A phenylalanine in a surface loop was the landmark of this site on formamidopyrimidine-DNA glycosylase, a DNA repair enzyme, here from unclassified Parcubacteria. Every structure and binding effect described below was computed, and none was measured.

Target sequence: MPELPEVETIVNDLKKEIIGRCFVNLWTDTENMIKRDSVNDFTKKITNKKILDIKRRGKNILIYLDKGVILLIHQKISGHLLLSKWEFIDNQWVAKSGPLSEDKMNGYLHIVIDLDDGRQLALSDQRKFAKMEILKDDKIDIGPEPLEIDYNSFRELFRNKRGKIKQL

Starting minibinder: DPFSGLTPEERRELIREIERMIEGLMRIKSFLNGLRDAGNDNPRTRRMIEITLAAIDALEDALIADFAALQ

Folding the sequences together gives this model.
Amino acid sequence: MPELPEVETIVNDLKKEIIGRCFVNLWTDTENMIKRDSVNDFTKKITNKKILDIKRRGKNILIYLDKGVILLIHQKISGHLLLSKWEFIDNQWVAKSGPLSEDKMNGYLHIVIDLDDGRQLALSDQRKFAKMEILKDDKIDIGPEPLEIDYNSFRELFRNKRGKIKQL
Amino acid sequence: DPFSGLTPEERRELIREIERMIEGLMRIKSFLNGLRDAGNDNPRTRRMIEITLAAIDALEDALIADFAALQ
């Protein structure tokens, strides 16, 4: 799992590289990794907006866009936020050059966001646990603490629903 | 460590069960996203789907945290 110093390093590197750029397109094969919004709504909210600033809050990466849009990214256990150039060839993302061309993470790109300079910001995750979401306001308490949920009770509900869902 | 009383075998079994629960939640989210994307115009149905997706997201985050603690 990326630790706070690793997240801080990613934020600082991205600040040097992408401030002032615009997201222009989004590709994903895993809708589950986008919270709250549909893929279409998420894409509309982040594209054609300038990247103004990047900050860390706990293990969250916050990308501040034009028009008050805030993109939150959490890498979770096995997620990696990458900045490089890829091409989509034969249903696969292929790194064009440099050290990423041999990286195993290239096999697990699930969200790829095009920048206006031909680079991409990509979220790689072998387990698909990493998340992106759009926040309405950074003043909302986005504590690092998980919600308190009786997951044993919720787990029992899913066991029963699994049988009924198979009927669909 | 809430899991310190588990034998190694019990720990592995709990990890597997948590993985299955997360996979199940992901499948339910995919189904609900499909319903939302199909353009249901009933505002109450859309609102119930969004509330359910938010609850699933919160539960998934808690399960992922437990999975991480068991590693």

That landmark, the target's Phe129, met Ile22 and Met26 from the binder's first helix and Ile64 and Phe67 from its second. Nearby lay the target's polar stretch from Asn32 to Ser38 and a hydrophobic patch around Phe154 and Phe158. All changes were in the binder, and each mutant was made from and compared with the template, the best design up to that point.

## Mutant 1

L25A+A58H+L63F was predicted to weaken binding. The binder's Leu25, Ala58 and Leu63 had rested against the target's Phe158, Leu147 and Tyr151, respectively. Shrinking one and enlarging the others may have spoiled that fit, but no reliable pose emerged to show how.

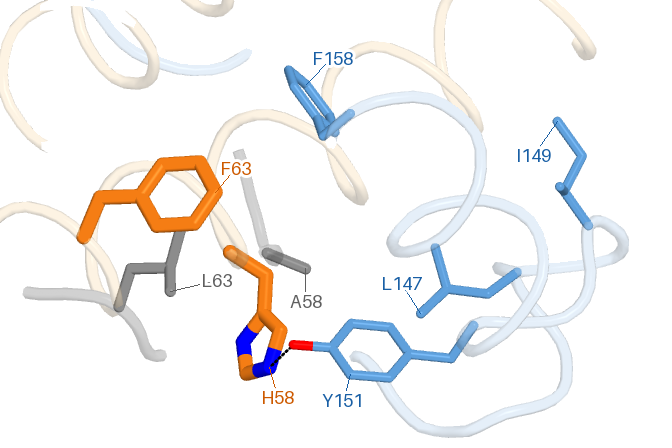
A58H and L63F near the target's Leu147, Tyr151 and Phe158, with old side chains gray, new ones orange and target residues blue. Throughout, dashed lines are the polar contacts of just the one model drawn; the text follows the consensus of the predictions, so the two can differ.

## Mutant 2

E17A+I64E reduced modelled engagement of the target. The complex could not be placed with confidence. The binder's Glu17 had no lasting partner, whereas its Ile64 had nestled against the target's Lys76, Ile77 and Phe129. A carboxylate in that largely greasy spot was the likelier culprit.

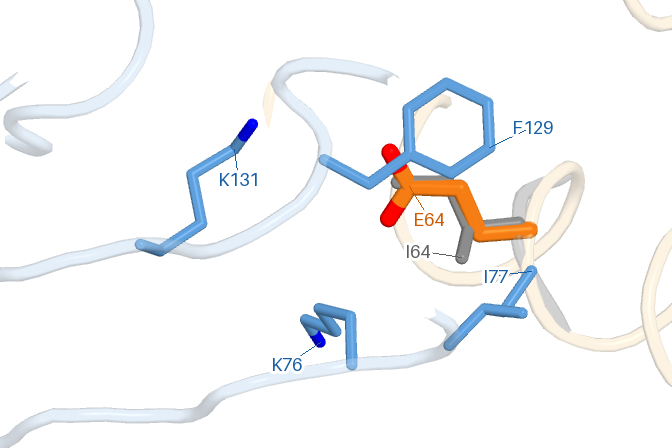
I64E laid onto the template's pose, beside the target's Lys76, Ile77 and Phe129.

## Mutant 3

A65M+A68L was expected to bind less well than the template. In the second helix, Ala65 had made no steady contact and Ala68 had touched the target's Ile77. Larger side chains may have crowded this end, though the pose was too uncertain to tell.

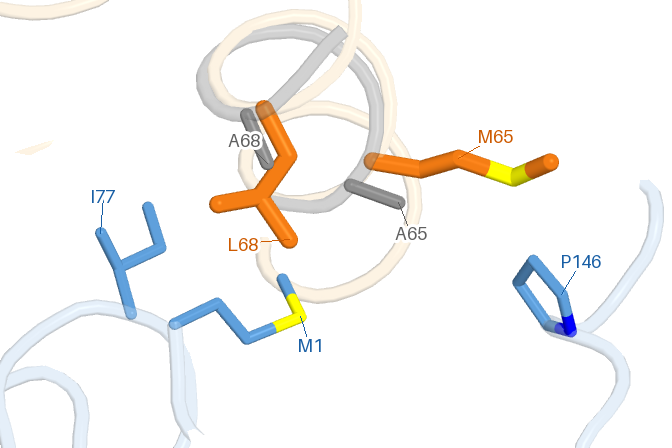
A65M and A68L laid onto the template's pose, near the target's Met1, Ile77 and Pro146.

## Mutant 4

For M26Q+R36H+L63Q, the prediction was weaker binding. The binder's Met26 had contacted the target's Asn32 and Phe129, and its Leu63 the target's Tyr151. Its Arg36 had hydrogen-bonded to the backbone of the target's Arg36 and Asp37, a reach histidine would struggle to match. Without a dependable pose, the blame could not be divided.

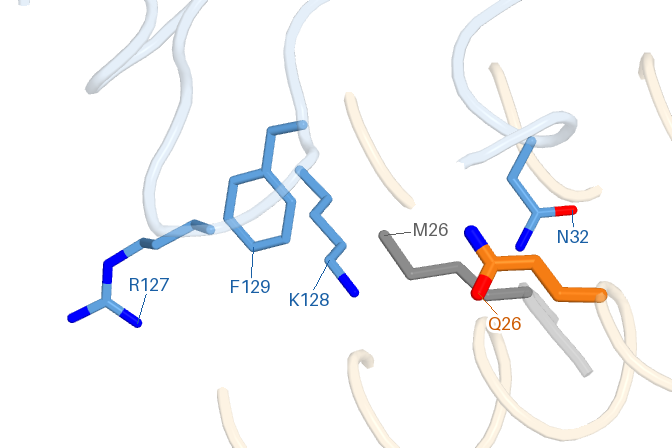
M26Q laid onto the template's pose, with the target's Asn32, Lys128 and Phe129.

## Mutant 5

With L14R, predicted binding went up. Neither leucine nor arginine at this first-helix position held a steady contact with the target, so the interface offered no explanation. L14R was carried forward.

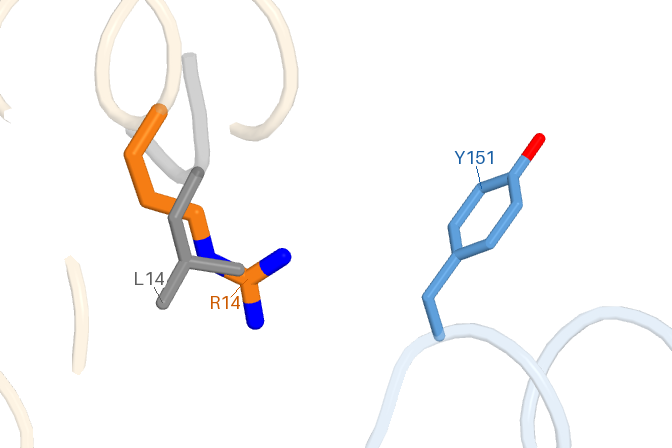
L14R and the target's Tyr151.

## Mutant 6

K29Q+S30D sharply reduced predicted engagement. The binder's Lys29 had hydrogen-bonded to the backbone of the target's Asn32, and its Ser30 to the target's Glu31. In that arrangement, aspartate might have set acid against acid, but the mutant gave no trustworthy pose to check.

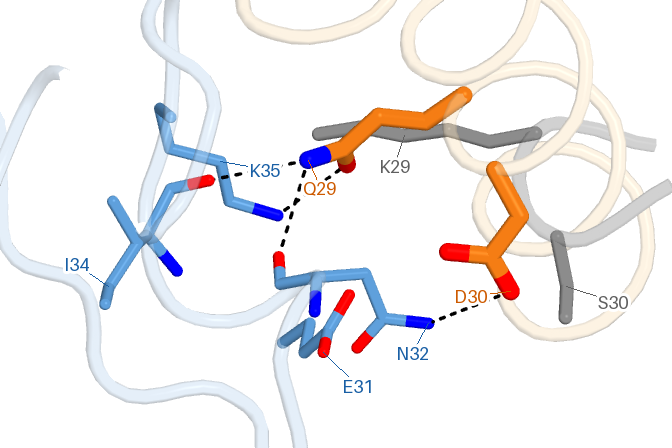
K29Q and S30D with the target's Glu31, Asn32, Ile34 and Lys35.

## Mutant 7

M26Q alone was expected to improve binding. Glutamine kept the backbone hydrogen bond to the target's Asn32 while giving up methionine's packing against it, and the binder's Leu59 picked up the target's Leu147. An amide plausibly suited this polar edge, suggesting that mutant 4 had suffered from its other changes. M26Q joined the template.

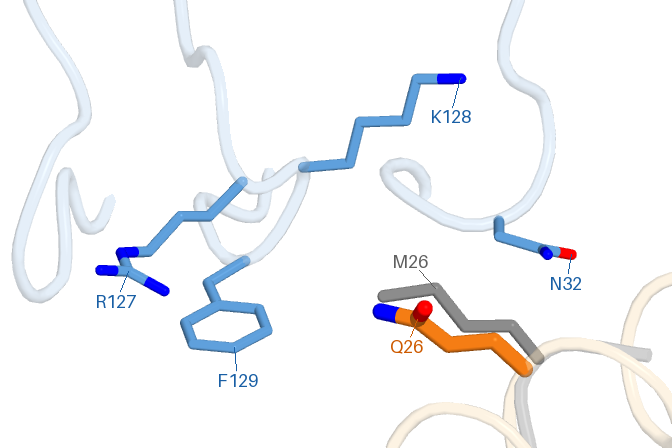
M26Q beside the target's Asn32, Lys128 and Phe129.

## Mutant 8

For I22V+K29Q+S30D, the modelled binding was stronger than the template's. The binder's Val22 still lay against the target's Phe129. Its Gln29 kept lysine's contacts with the target's Asn32 and added a hydrogen bond to Lys35, an unwelcoming partner for another lysine. Asp30 hydrogen-bonded to Asn32, as serine had in this template, and also packed against it.

The pose shifted. The binder's Gln26 switched to the backbone of the target's Lys128, and its Ala54 and Asp57 reached the target's Arg36. Its Glu60 and Asp61 lost salt bridges to the target's Lys131 and Lys35, respectively. The contrast with mutant 6 suggested that K29Q+S30D depended on Val22, Gln26 or both. All three changes were kept.

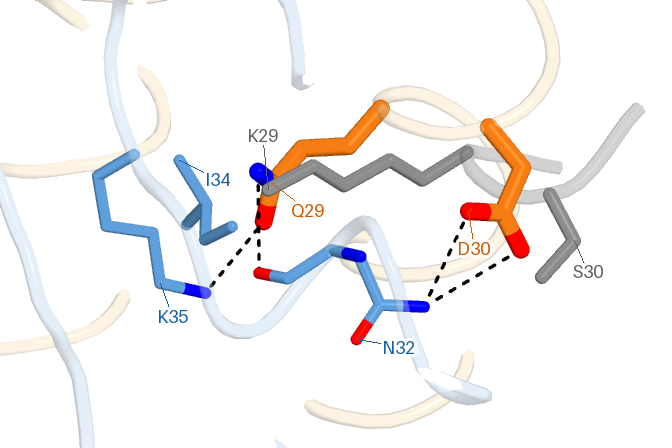
K29Q and S30D with the target's Asn32, Ile34 and Lys35.

## Mutant 9

With D57E+E60F, predicted binding fell steeply. No convincing pose remained. In the template, the binder's Asp57 had paired with the target's Lys131, and its Glu60 with the target's Lys35. D57E preserved the charge, so suspicion fell on phenylalanine, which could not form a salt bridge.

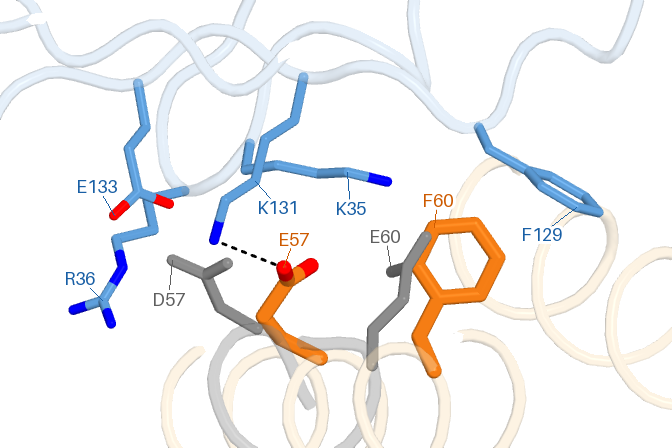
D57E and E60F near the target's Lys35, Arg36, Phe129 and Lys131.

## Mutant 10

A54S+A58F greatly reduced computed engagement. The binder's Ser54 hydrogen-bonded to the target's Arg36, where alanine had simply packed. Phe58 found no steady partner, although alanine had grazed the target's Leu147. The binder moved, its Met21 leaving the target's Phe158 and its Asp57 no longer packing against Arg36. Together with mutant 1, this hinted that position 58 had little room for a ring.

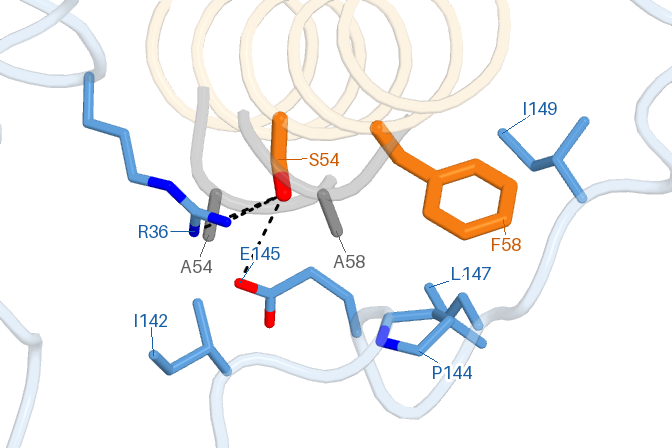
A54S and A58F with the target's Arg36, Leu147 and Ile149.

## Mutant 11

R27E+D57E+A68G was expected to weaken binding severely. The binder's position 27 stayed clear of the target, Glu57 added a salt bridge to the target's Arg36, and Gly68 traded alanine's contact with the target's Met1 for a brush with Ile77. As the pose shifted, the binder's Ile28 reached the target's Phe158, while its Glu17 and Met21 lost the target's Arg155. These exchanges did not readily explain so large a drop.

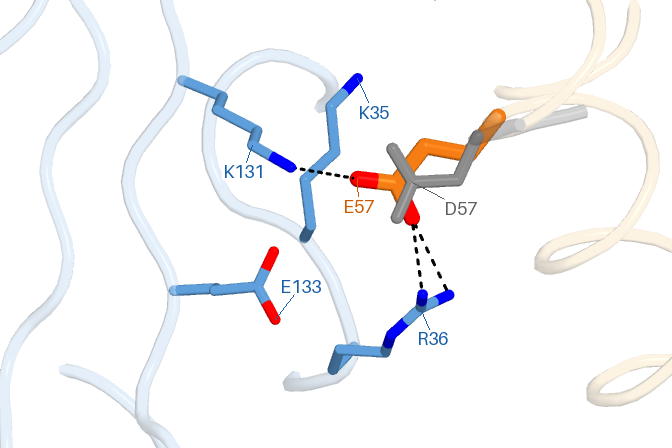
D57E with the template laid onto the new pose, among the target's Lys35, Arg36, Lys131 and Glu133.

## Mutant 12

For I15M+R27E, the prediction was tighter binding. The binder's Met15, like isoleucine, had no steady contact, and its Glu27 only skimmed the target's Ile165. Its Arg14 no longer sat close to the target's Arg155, perhaps easing repulsion, although Met21 and Arg36 of the binder lost packing on the target's Phe158 and Ser38. The cause remained unclear, and both changes were carried forward.

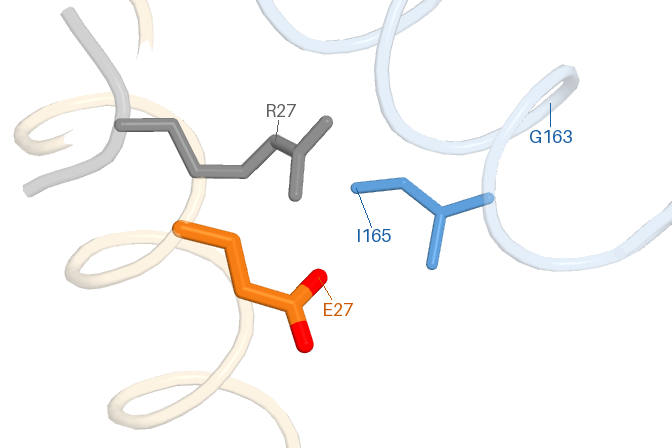
R27E near the target's Gly163 and Ile165.

## Mutant 13

With I64Y, predicted binding dropped sharply. The binder's Ile64 had fitted among the target's Lys76, Ile77 and Phe129, and tyrosine left no credible pose. Read alongside mutant 2, this single change suggested a spot suited to a compact aliphatic side chain, with little tolerance for bulk or charge.

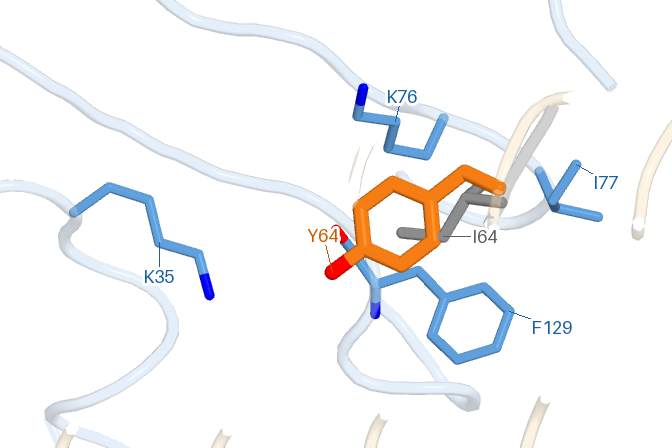
I64Y laid onto the template's pose, against the target's Lys76, Ile77 and Phe129.

## Mutant 14

D57E+A68G left modelled engagement comparable to the template's. The binder's Glu57 kept the salt bridge to the target's Lys131 and added one to Arg36, but remained near the target's acidic Glu133. Gly68 only brushed the target's Met1, where alanine had packed, and Ile77. The pair was tolerated here, making mutant 11 harder to explain, but was not kept.

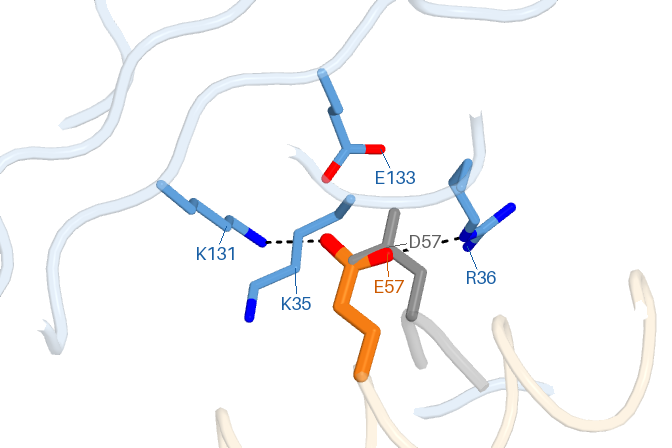
D57E among the target's Lys35, Arg36, Lys131 and Glu133.

## Mutant 15

E27F was expected to leave binding about where it was. The new ring lay against the target's Leu168, where glutamate had only skimmed Ile165. The binder's Asp66 gained a hydrogen bond to the target's Tyr151, but its Arg14 again approached the target's Arg155. These effects may have cancelled, and the template kept Glu27.

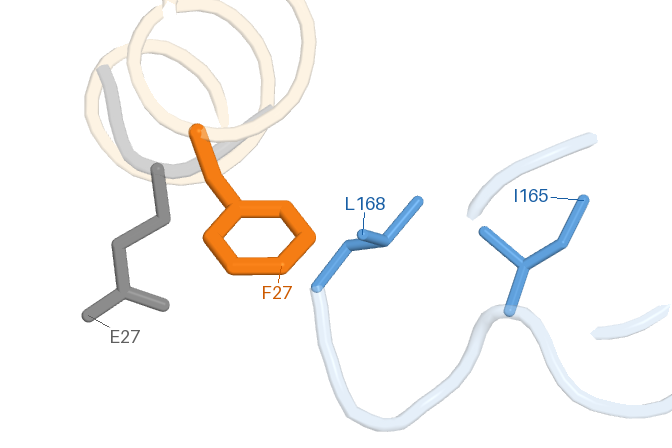
E27F beside the target's Ile165 and Leu168.

## Mutant 16

For E27D+D57N, the computed binding was weaker. The binder's shorter Asp27 lost touch with the target's Ile165. Asn57 hydrogen-bonded to the target's Lys131 and Glu133, removing a repulsion but also the salt bridge, and both it and Ala54 stopped packing on the target's Arg36. Charge at 57 seemed worth more than the amide's bonds, though the change was not isolated.

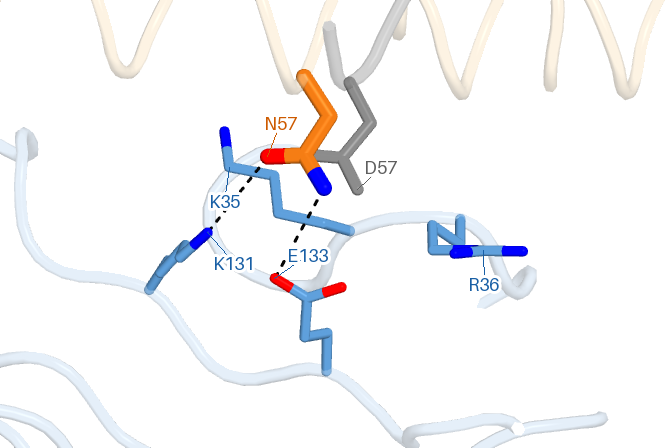
D57N with the target's Lys35, Arg36, Lys131 and Glu133.

## Mutant 17

With I28N+E60W, predicted binding went down a long way. The binder's Ile28 had packed against the target's Phe158, and its Glu60 had paired with the target's Lys35. The mutant put a polar group at the hydrophobic contact and a ring at the ionic one. Either mismatch could explain why no firm pose was found.

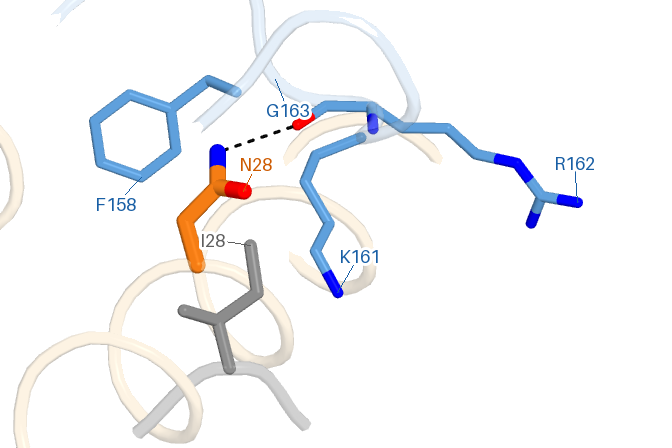
I28N near the target's Phe158, Lys161 and Arg162.

## Mutant 18

F31L+N33W+L53R greatly reduced predicted engagement. The binder's Phe31 had lacked a steady partner, its Asn33 had grazed the target's Ser38, and its Leu53 had leaned on the target's Arg36. Arginine facing arginine was one plausible problem and tryptophan's bulk another, but the pose was too doubtful to decide.

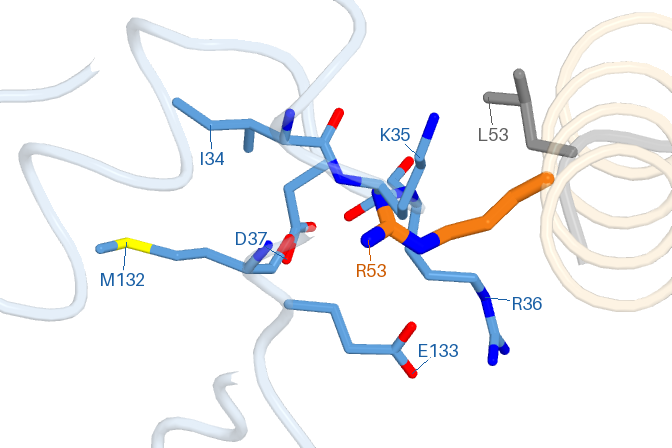
L53R laid onto the template's pose, near the target's Lys35, Arg36 and Asp37.

## What the target wanted

The best design was mutant 12, carrying L14R+I15M+I22V+M26Q+R27E+K29Q+S30D. It had a confidently modelled interface and was predicted to bind far better than the starting design.

Final sequence: DPFSGLTPEERRERMREIERMVEGLQEIQDFLNGLRDAGNDNPRTRRMIEITLAAIDALEDALIADFAALQ

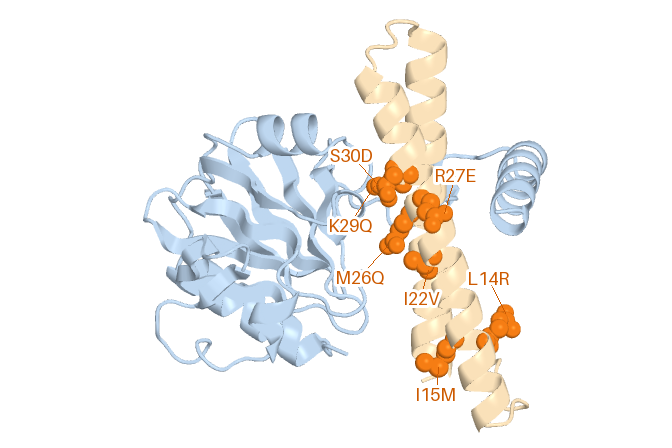
The final complex, with the target pale blue, the binder pale orange and side chains that differ from the start as orange spheres.

The predictions favored a hydrophobic center, with the binder's Val22, Ile64 and Phe67 around the target's Phe129, and its Ile28, Ala55 and Leu59 on the target's Phe154 and Phe158. Around the target's Asn32, they favored hydrogen-bonding side chains, with Gln26 alongside Gln29 and Asp30, a pair that helped only in the presence of Val22 and Gln26.

The target's basic residues were best met by acids: the binder's Asp57, Glu60 and Asp61 faced Lys35, Lys76 and Lys131, and its Glu19 faced Arg127. The binder's Leu53 and Ala54 packed on the target's Arg36, whose backbone accepted a hydrogen bond from the binder's own Arg36.

The clearest thing to avoid was replacing Ile64 with a bulky ring. Charge at 64, rings at 58 or 60, a polar residue at 28, arginine at 53 and loss of the acid at 57 also accompanied weaker predicted binding, though always with other changes. Extra contacts at the margins brought no dependable gain in the models, and the same changes could fare very differently on different templates.